The target is the bacterial very short patch repair endonuclease.

Target sequence: MTEWIDPLTPEQRRHAMRQVRSEDTKPEMRVRRLTHRMGYRYRLHRKDLPGKPDLVFPGRKKVIFVHGCFWHGHDCPAGRKIPKTNQAYWTNKLNRNKERDRINQAKLRELGWDVLVIWECETKDEEALAERIVGFLDGDRS

Starting minibinder sequence: MTEEELYEKVLSYLKILEALGIAEDFTEFFPDFLEYIYEEAKRKNSYELARKKIQDFLDFSKENFGDRYAEEVKAFEAIKAQ

All structures and effects on binding described here are computed predictions, and none has been tested by experiment.

Q: How does E71S, in the binder's fourth helix, compare with the starting design?

A: It comes out about level in the prediction, so the start remains the current lead. Binder Glu71 rests against target Gln19, whereas serine also hydrogen-bonds to that residue's backbone and reaches target Val20. Meanwhile, binder Ile16 and Leu20 lose touch with target Leu8 and Val20, which may cancel the gain.

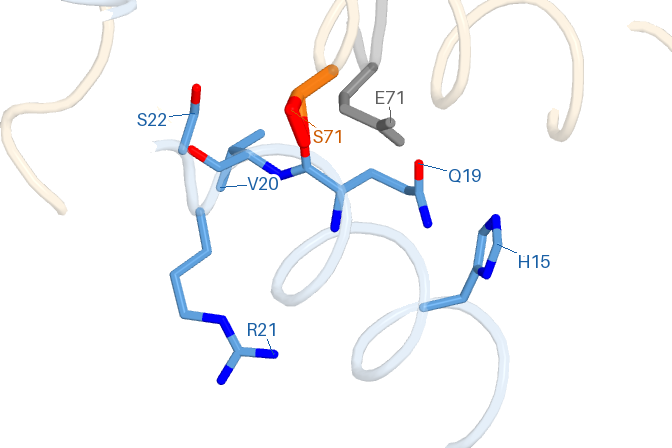
E71S near target Gln19 and Val20, with the old side chain in gray, the new one in orange and target residues in blue. Dashes in these pictures mark polar contacts in a single prediction; the text follows the consensus of the predictions, so the two can differ.

Q: What happens with D25I, in the second helix?

A: This variant comes out behind in the prediction and is dropped. Binder Asp25 hydrogen-bonds to the backbone of target Gly68 and lies against target Trp71. With isoleucine, the binder cannot be placed reliably. A branched, oily side chain probably suits this polar stretch of backbone poorly.

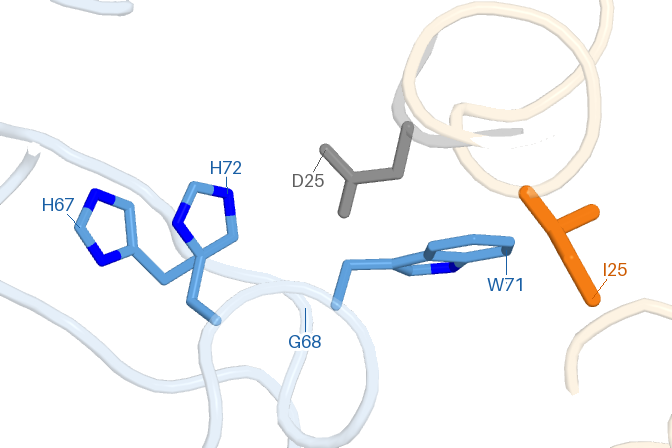
D25I laid onto the earlier design's pose, beside target Gly68, Trp71 and His72.

Q: How does F29N in the second helix fare together with K53N and N64Q in the third?

A: The prediction puts this variant far ahead, and it becomes the current lead. Binder Phe29 leans on target Trp71 and Asn97; asparagine keeps the Trp71 contact and hydrogen-bonds to target Lys93 and Asn97, suggesting that an amide suits this partly polar site. Binder Asn53 only grazes target Asn86, giving up the hydrogen bond lysine makes. Binder residue 64 trades its bond to target Lys81 for one to the backbone of target Ala78.

Elsewhere, binder Asp32 gains a hydrogen bond to target Tyr89, and binder Glu24 no longer sits near the like charge of target Glu28. Because the mutations arrive together, none can take the credit alone.

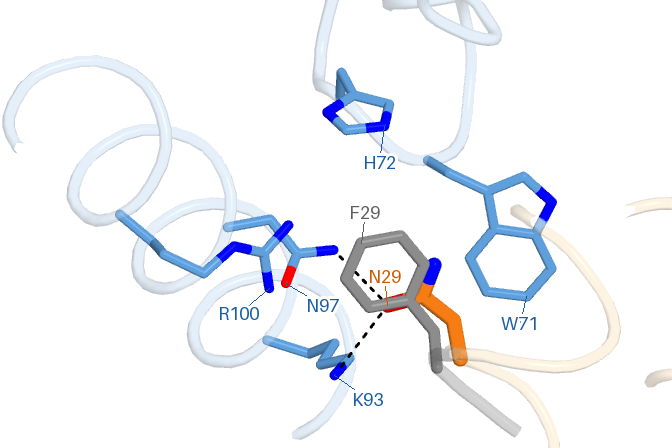
F29N among target Trp71, Lys93 and Asn97.

Q: What about I16Q, F33M and Q64F, in the first, second and third helices respectively?

A: Together they come out far behind the current lead in the prediction. Binder residue 16 loses its contact with target Leu8. Binder Met33 still meets target Trp90 but lacks the packing and backbone hydrogen bond that Phe33 has with target Tyr89. Binder Phe64 touches target Phe70, Ala78 and Lys81, at the cost of the hydrogen bond to Ala78. The binder also settles differently, losing the bonds from its Asp25 and Asp32 to target His72 and Tyr89. A looser hold on Tyr89 may contribute, though no mutation is isolated.

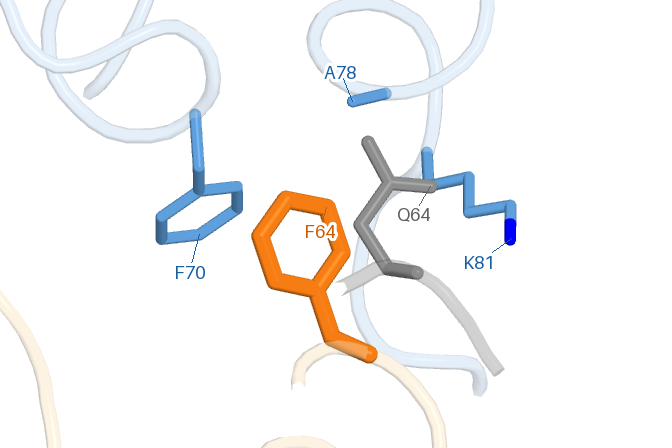
Q64F beside target Phe70, Ala78 and Lys81.

Q: Where does a variant land with L20M in the first helix, E24F in the second and R68K in the fourth?

A: It lands far behind in the prediction. Binder Arg68 forms salt bridges with target Glu28 and Glu120, touches target Pro27 and has a backbone hydrogen bond with target Lys26. Lysine keeps none of these and sits near the like charge of target Arg30 in a repositioned complex. Binder Met20 makes only glancing contacts where leucine meets target Ala16 and Met17. Binder Phe24 removes a likely repulsion with target Asp54 but hardly reaches target Trp71. Losing arginine's broad charged group is one plausible cause among several.

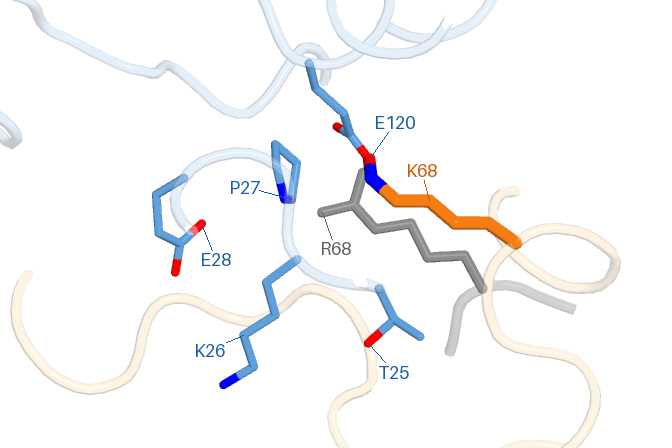
R68K with target Lys26, Pro27, Glu28 and Glu120.

Q: How does F60I, in the third helix, affect the design?

A: It falls far behind in the prediction. Binder Phe60 nestles among target Phe70, Lys81, Ile82 and Pro83, while the isoleucine variant yields no dependable binding arrangement. Being hydrophobic is apparently not enough here, perhaps because a shorter, branched side chain cannot cover the same surface as a flat ring.

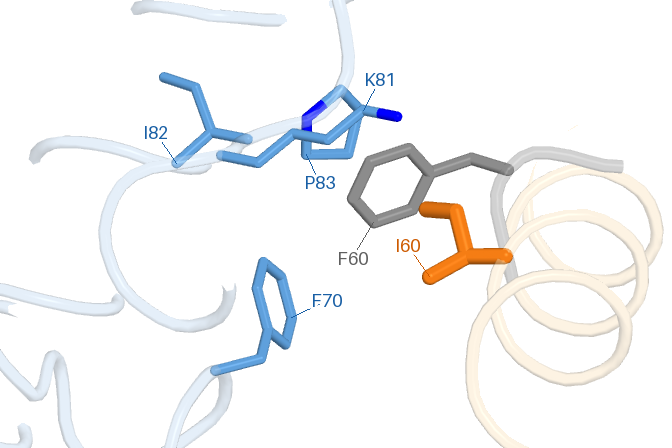
F60I laid onto the earlier design's pose, with target Phe70, Lys81, Ile82 and Pro83.

Q: What does E39K, in the second helix, do?

A: The predicted result is roughly a tie, and the current lead stays. Neither glutamate nor lysine keeps a lasting contact with the target, which probably explains why reversing the charge matters so little.

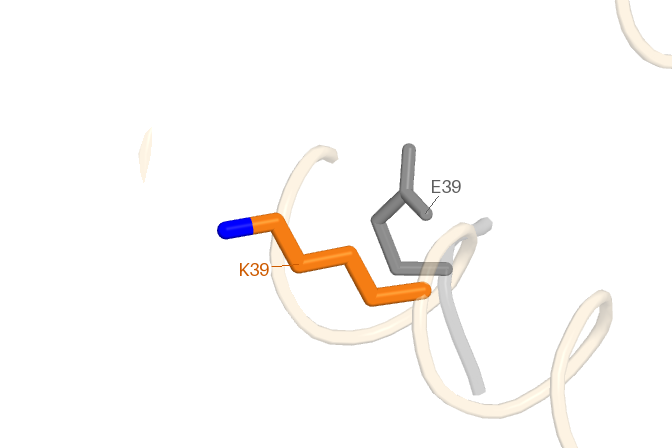
E39K, with no target residue close enough to be drawn.

Q: How does K80L, in the fourth helix, compare?

A: It comes out ahead in the prediction and is carried into the current lead. Neither side chain engages the target. Elsewhere, binder Phe65 gains contact with target Trp71 and binder Glu24 is no longer near target Asp54, while binder Asp25 loses its hydrogen bonds to target Gly68 and His72. Any benefit appears indirect, and these mixed changes do not clearly explain it.

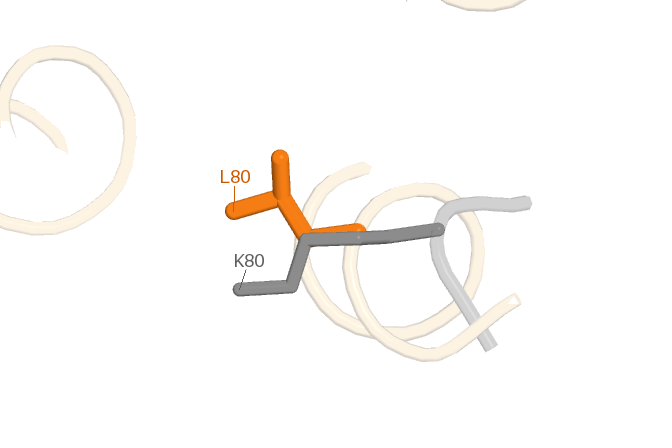
K80L, with the old binder laid onto the new pose and no target residue near enough to draw.

Q: What is the effect of D56S, in the third helix?

A: This variant runs about even with the current lead in the prediction and is not kept. Binder Asp56 merely brushes target Thr85, whereas serine hydrogen-bonds to it. Such a bond may gain little over the bonds both groups can make with water.

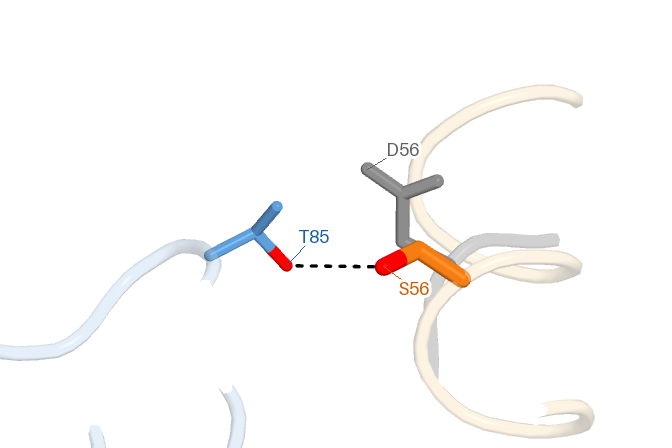
D56S next to target Thr85.

Q: How does F60Q, in the same helix, fare?

A: In the prediction it comes out behind. Glutamine leaves the target's Phe70, Lys81, Ile82 and Pro83 patch and hydrogen-bonds to the backbone of target Lys84. Binder Glu63 gains a salt bridge with that lysine, but binder Phe57 loses contact with target Phe70, Trp71 and Pro83. Taken with F60I, this suggests that the ring supplies packing that neither substitute replaces.

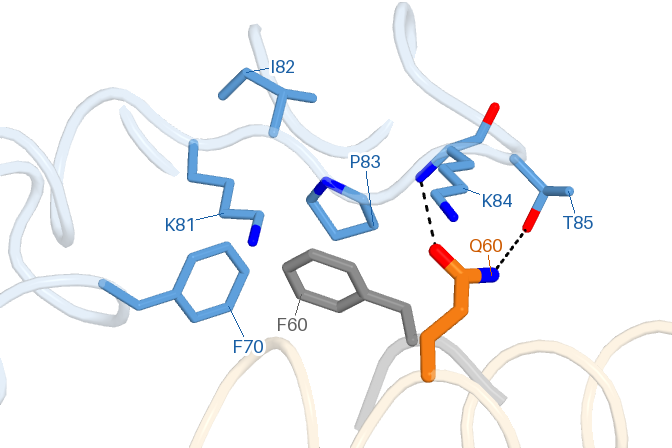
F60Q with target Phe70, Ile82, Pro83 and Lys84.

Q: What follows from K52I, also in the third helix?

A: The variant ends up far behind in the prediction. Neither residue has a persistent target contact, yet the binder moves. Its Asp32 loses a hydrogen bond to target Tyr89 and a salt bridge with target Arg96, and its Phe65 parts from target Phe70. Those losses may account for the drop, but the contacts do not reveal why the mutation causes them.

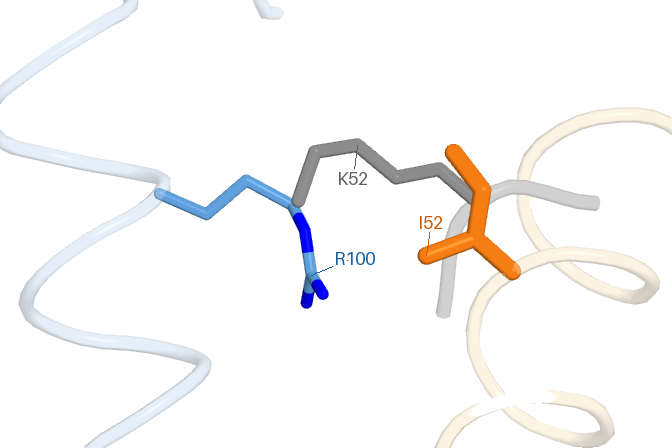
K52I near target Arg100, with the old binder laid onto the new pose.

Q: What about I22Q, in the loop between the first two helices?

A: The prediction places it about level, leaving the current lead unchanged. Binder Ile22 only skims target Gln19, and glutamine finds no regular partner, so there seems to be little to lose.

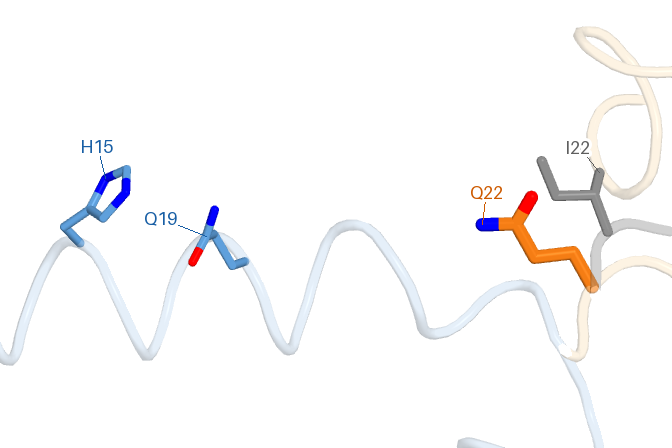
I22Q near target His15 and Gln19.

Q: How does G21D in that loop perform with F33N in the second helix and Q64W in the third?

A: The combination comes out far behind in the prediction, with no trustworthy placement on the target. In the current lead, binder Gly21 grazes target Lys26, binder Phe33 lies against target Asn86, Tyr89 and Trp90, and binder Gln64 touches target Phe70 while bonding to the backbone of target Ala78. Removing the ring at 33 could be costly, as could the added charge at 21 or bulk at 64, but their effects cannot be separated.

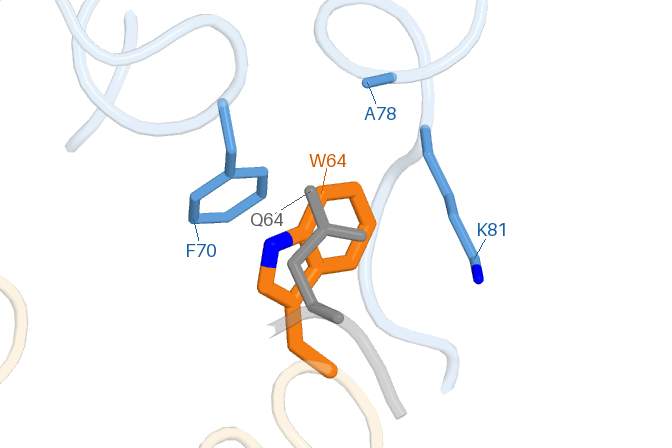
Q64W with target Phe70, Ala78 and Lys81.

Q: What happens when Y36H in the second helix joins A50F and Q64V in the third?

A: They come out roughly even in the prediction and are not carried forward. Binder His36 keeps tyrosine's contact with target Tyr89 but not with target Asn86, and binder residue 50 stays out of the interface. Binder Val64 rests on target Lys81 in place of glutamine's contacts with target Phe70 and Ala78. The hydrogen bond to Ala78 therefore looks dispensable, unless the other mutations compensate.

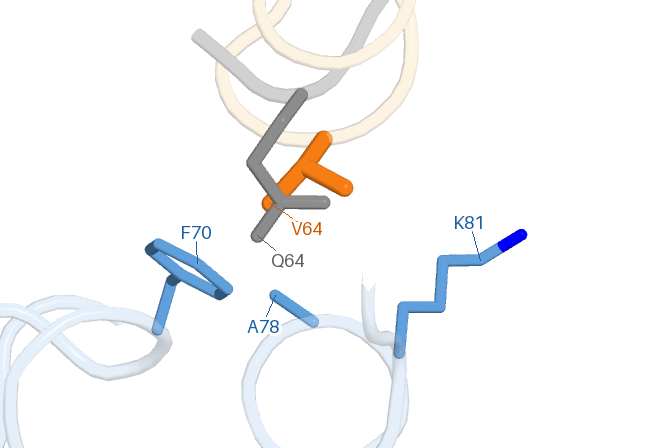
Q64V beside target Phe70, Ala78 and Lys81.

Q: Where does F57M, in the third helix, stand?

A: It stands about level in the prediction, and the current lead keeps Phe57. Methionine preserves the contacts with target Phe70, Trp71 and Trp90, missing only target Pro83. Its flexible, nonpolar side chain seems able to fit these rings much as phenylalanine does.

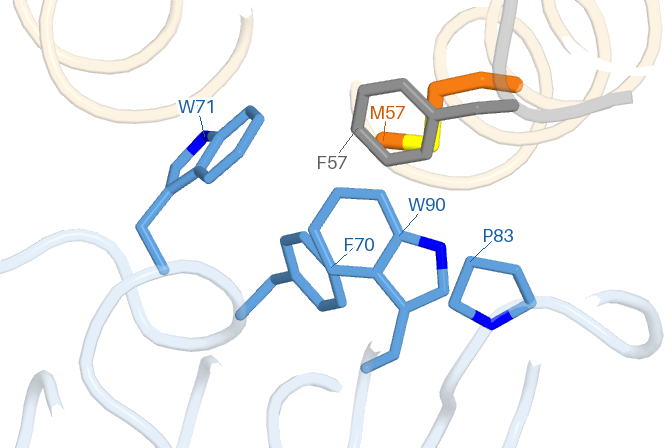
F57M among target Phe70, Trp71, Pro83 and Trp90.

Q: How does P31L, in the second helix, fare?

A: This variant comes out ahead in the prediction and becomes the current lead. Neither proline nor leucine holds a contact with the target. Nearby, however, binder Glu28 gains salt bridges with target Lys93 and Arg100, and binder Asp25 regains its hydrogen bond to target His72, while binder Asn29, Tyr36 and Phe57 each give up some packing. Proline interrupts a helix's backbone hydrogen bonds, so replacing it may let this helix present its side chains better.

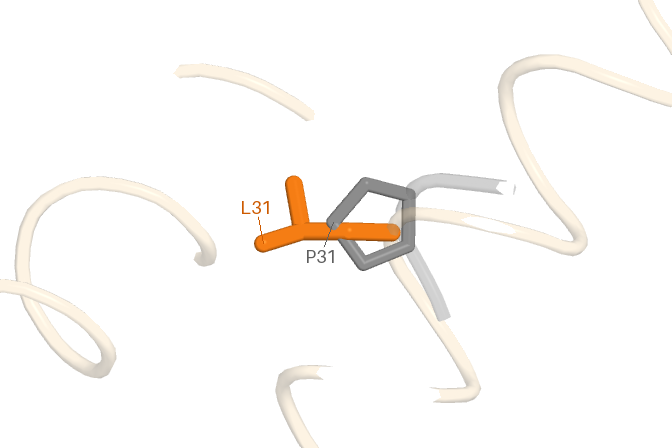
P31L, with the old binder laid onto the new pose and no target residue within drawing range.

The best design overall carries F29N, P31L, K53N, N64Q and K80L. It comes out far ahead of the start in the prediction, and its interface is modeled with confidence.

Final sequence: MTEEELYEKVLSYLKILEALGIAEDFTENFLDFLEYIYEEAKRKNSYELARKNIQDFLDFSKEQFGDRYAEEVKAFEAILAQ

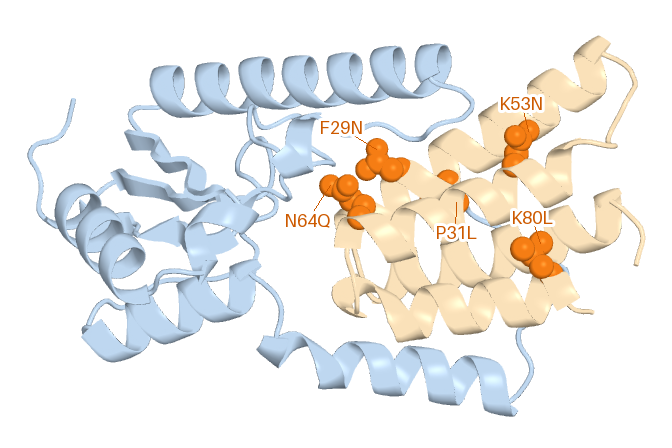
The whole final complex, with the target in pale blue, the binder in pale orange and side chains that differ from the start as orange spheres.

The predictions favor a binder that covers the target's aromatic residues with large nonpolar side chains. Binder Phe26, Phe57, Phe65 and Tyr69 gather around target Trp71, binder Phe33 meets target Tyr89 and Trp90, and binder Phe60 covers target Phe70, Ile82 and Pro83. The case for a ring is clearest at binder position 60, while 57 also accepts methionine.

Around this core, they favor polar side chains with matching partners: binder Asp25 with target His72, binder Asn29 with target Lys93 and Asn97, and the acidic binder Glu28 and Asp32 facing target Lys93, Arg96 and Arg100. Binder Asn53 and Gln64 bond to target Asn86 and Ala78, and binder Arg68 pairs with target Glu28. The preferences at binder positions 29, 33, 53, 64 and 68 rest on combined mutations and are less certain. Away from the interface, leucine is favored at binder positions 31 and 80.

The predictions argue against isoleucine at binder positions 25 and 52, against isoleucine or glutamine at 60, and against combinations that replace Arg68 or that remove Phe33 while putting a bulky ring at 64. Even a position that does not touch the target can change predicted binding in either direction.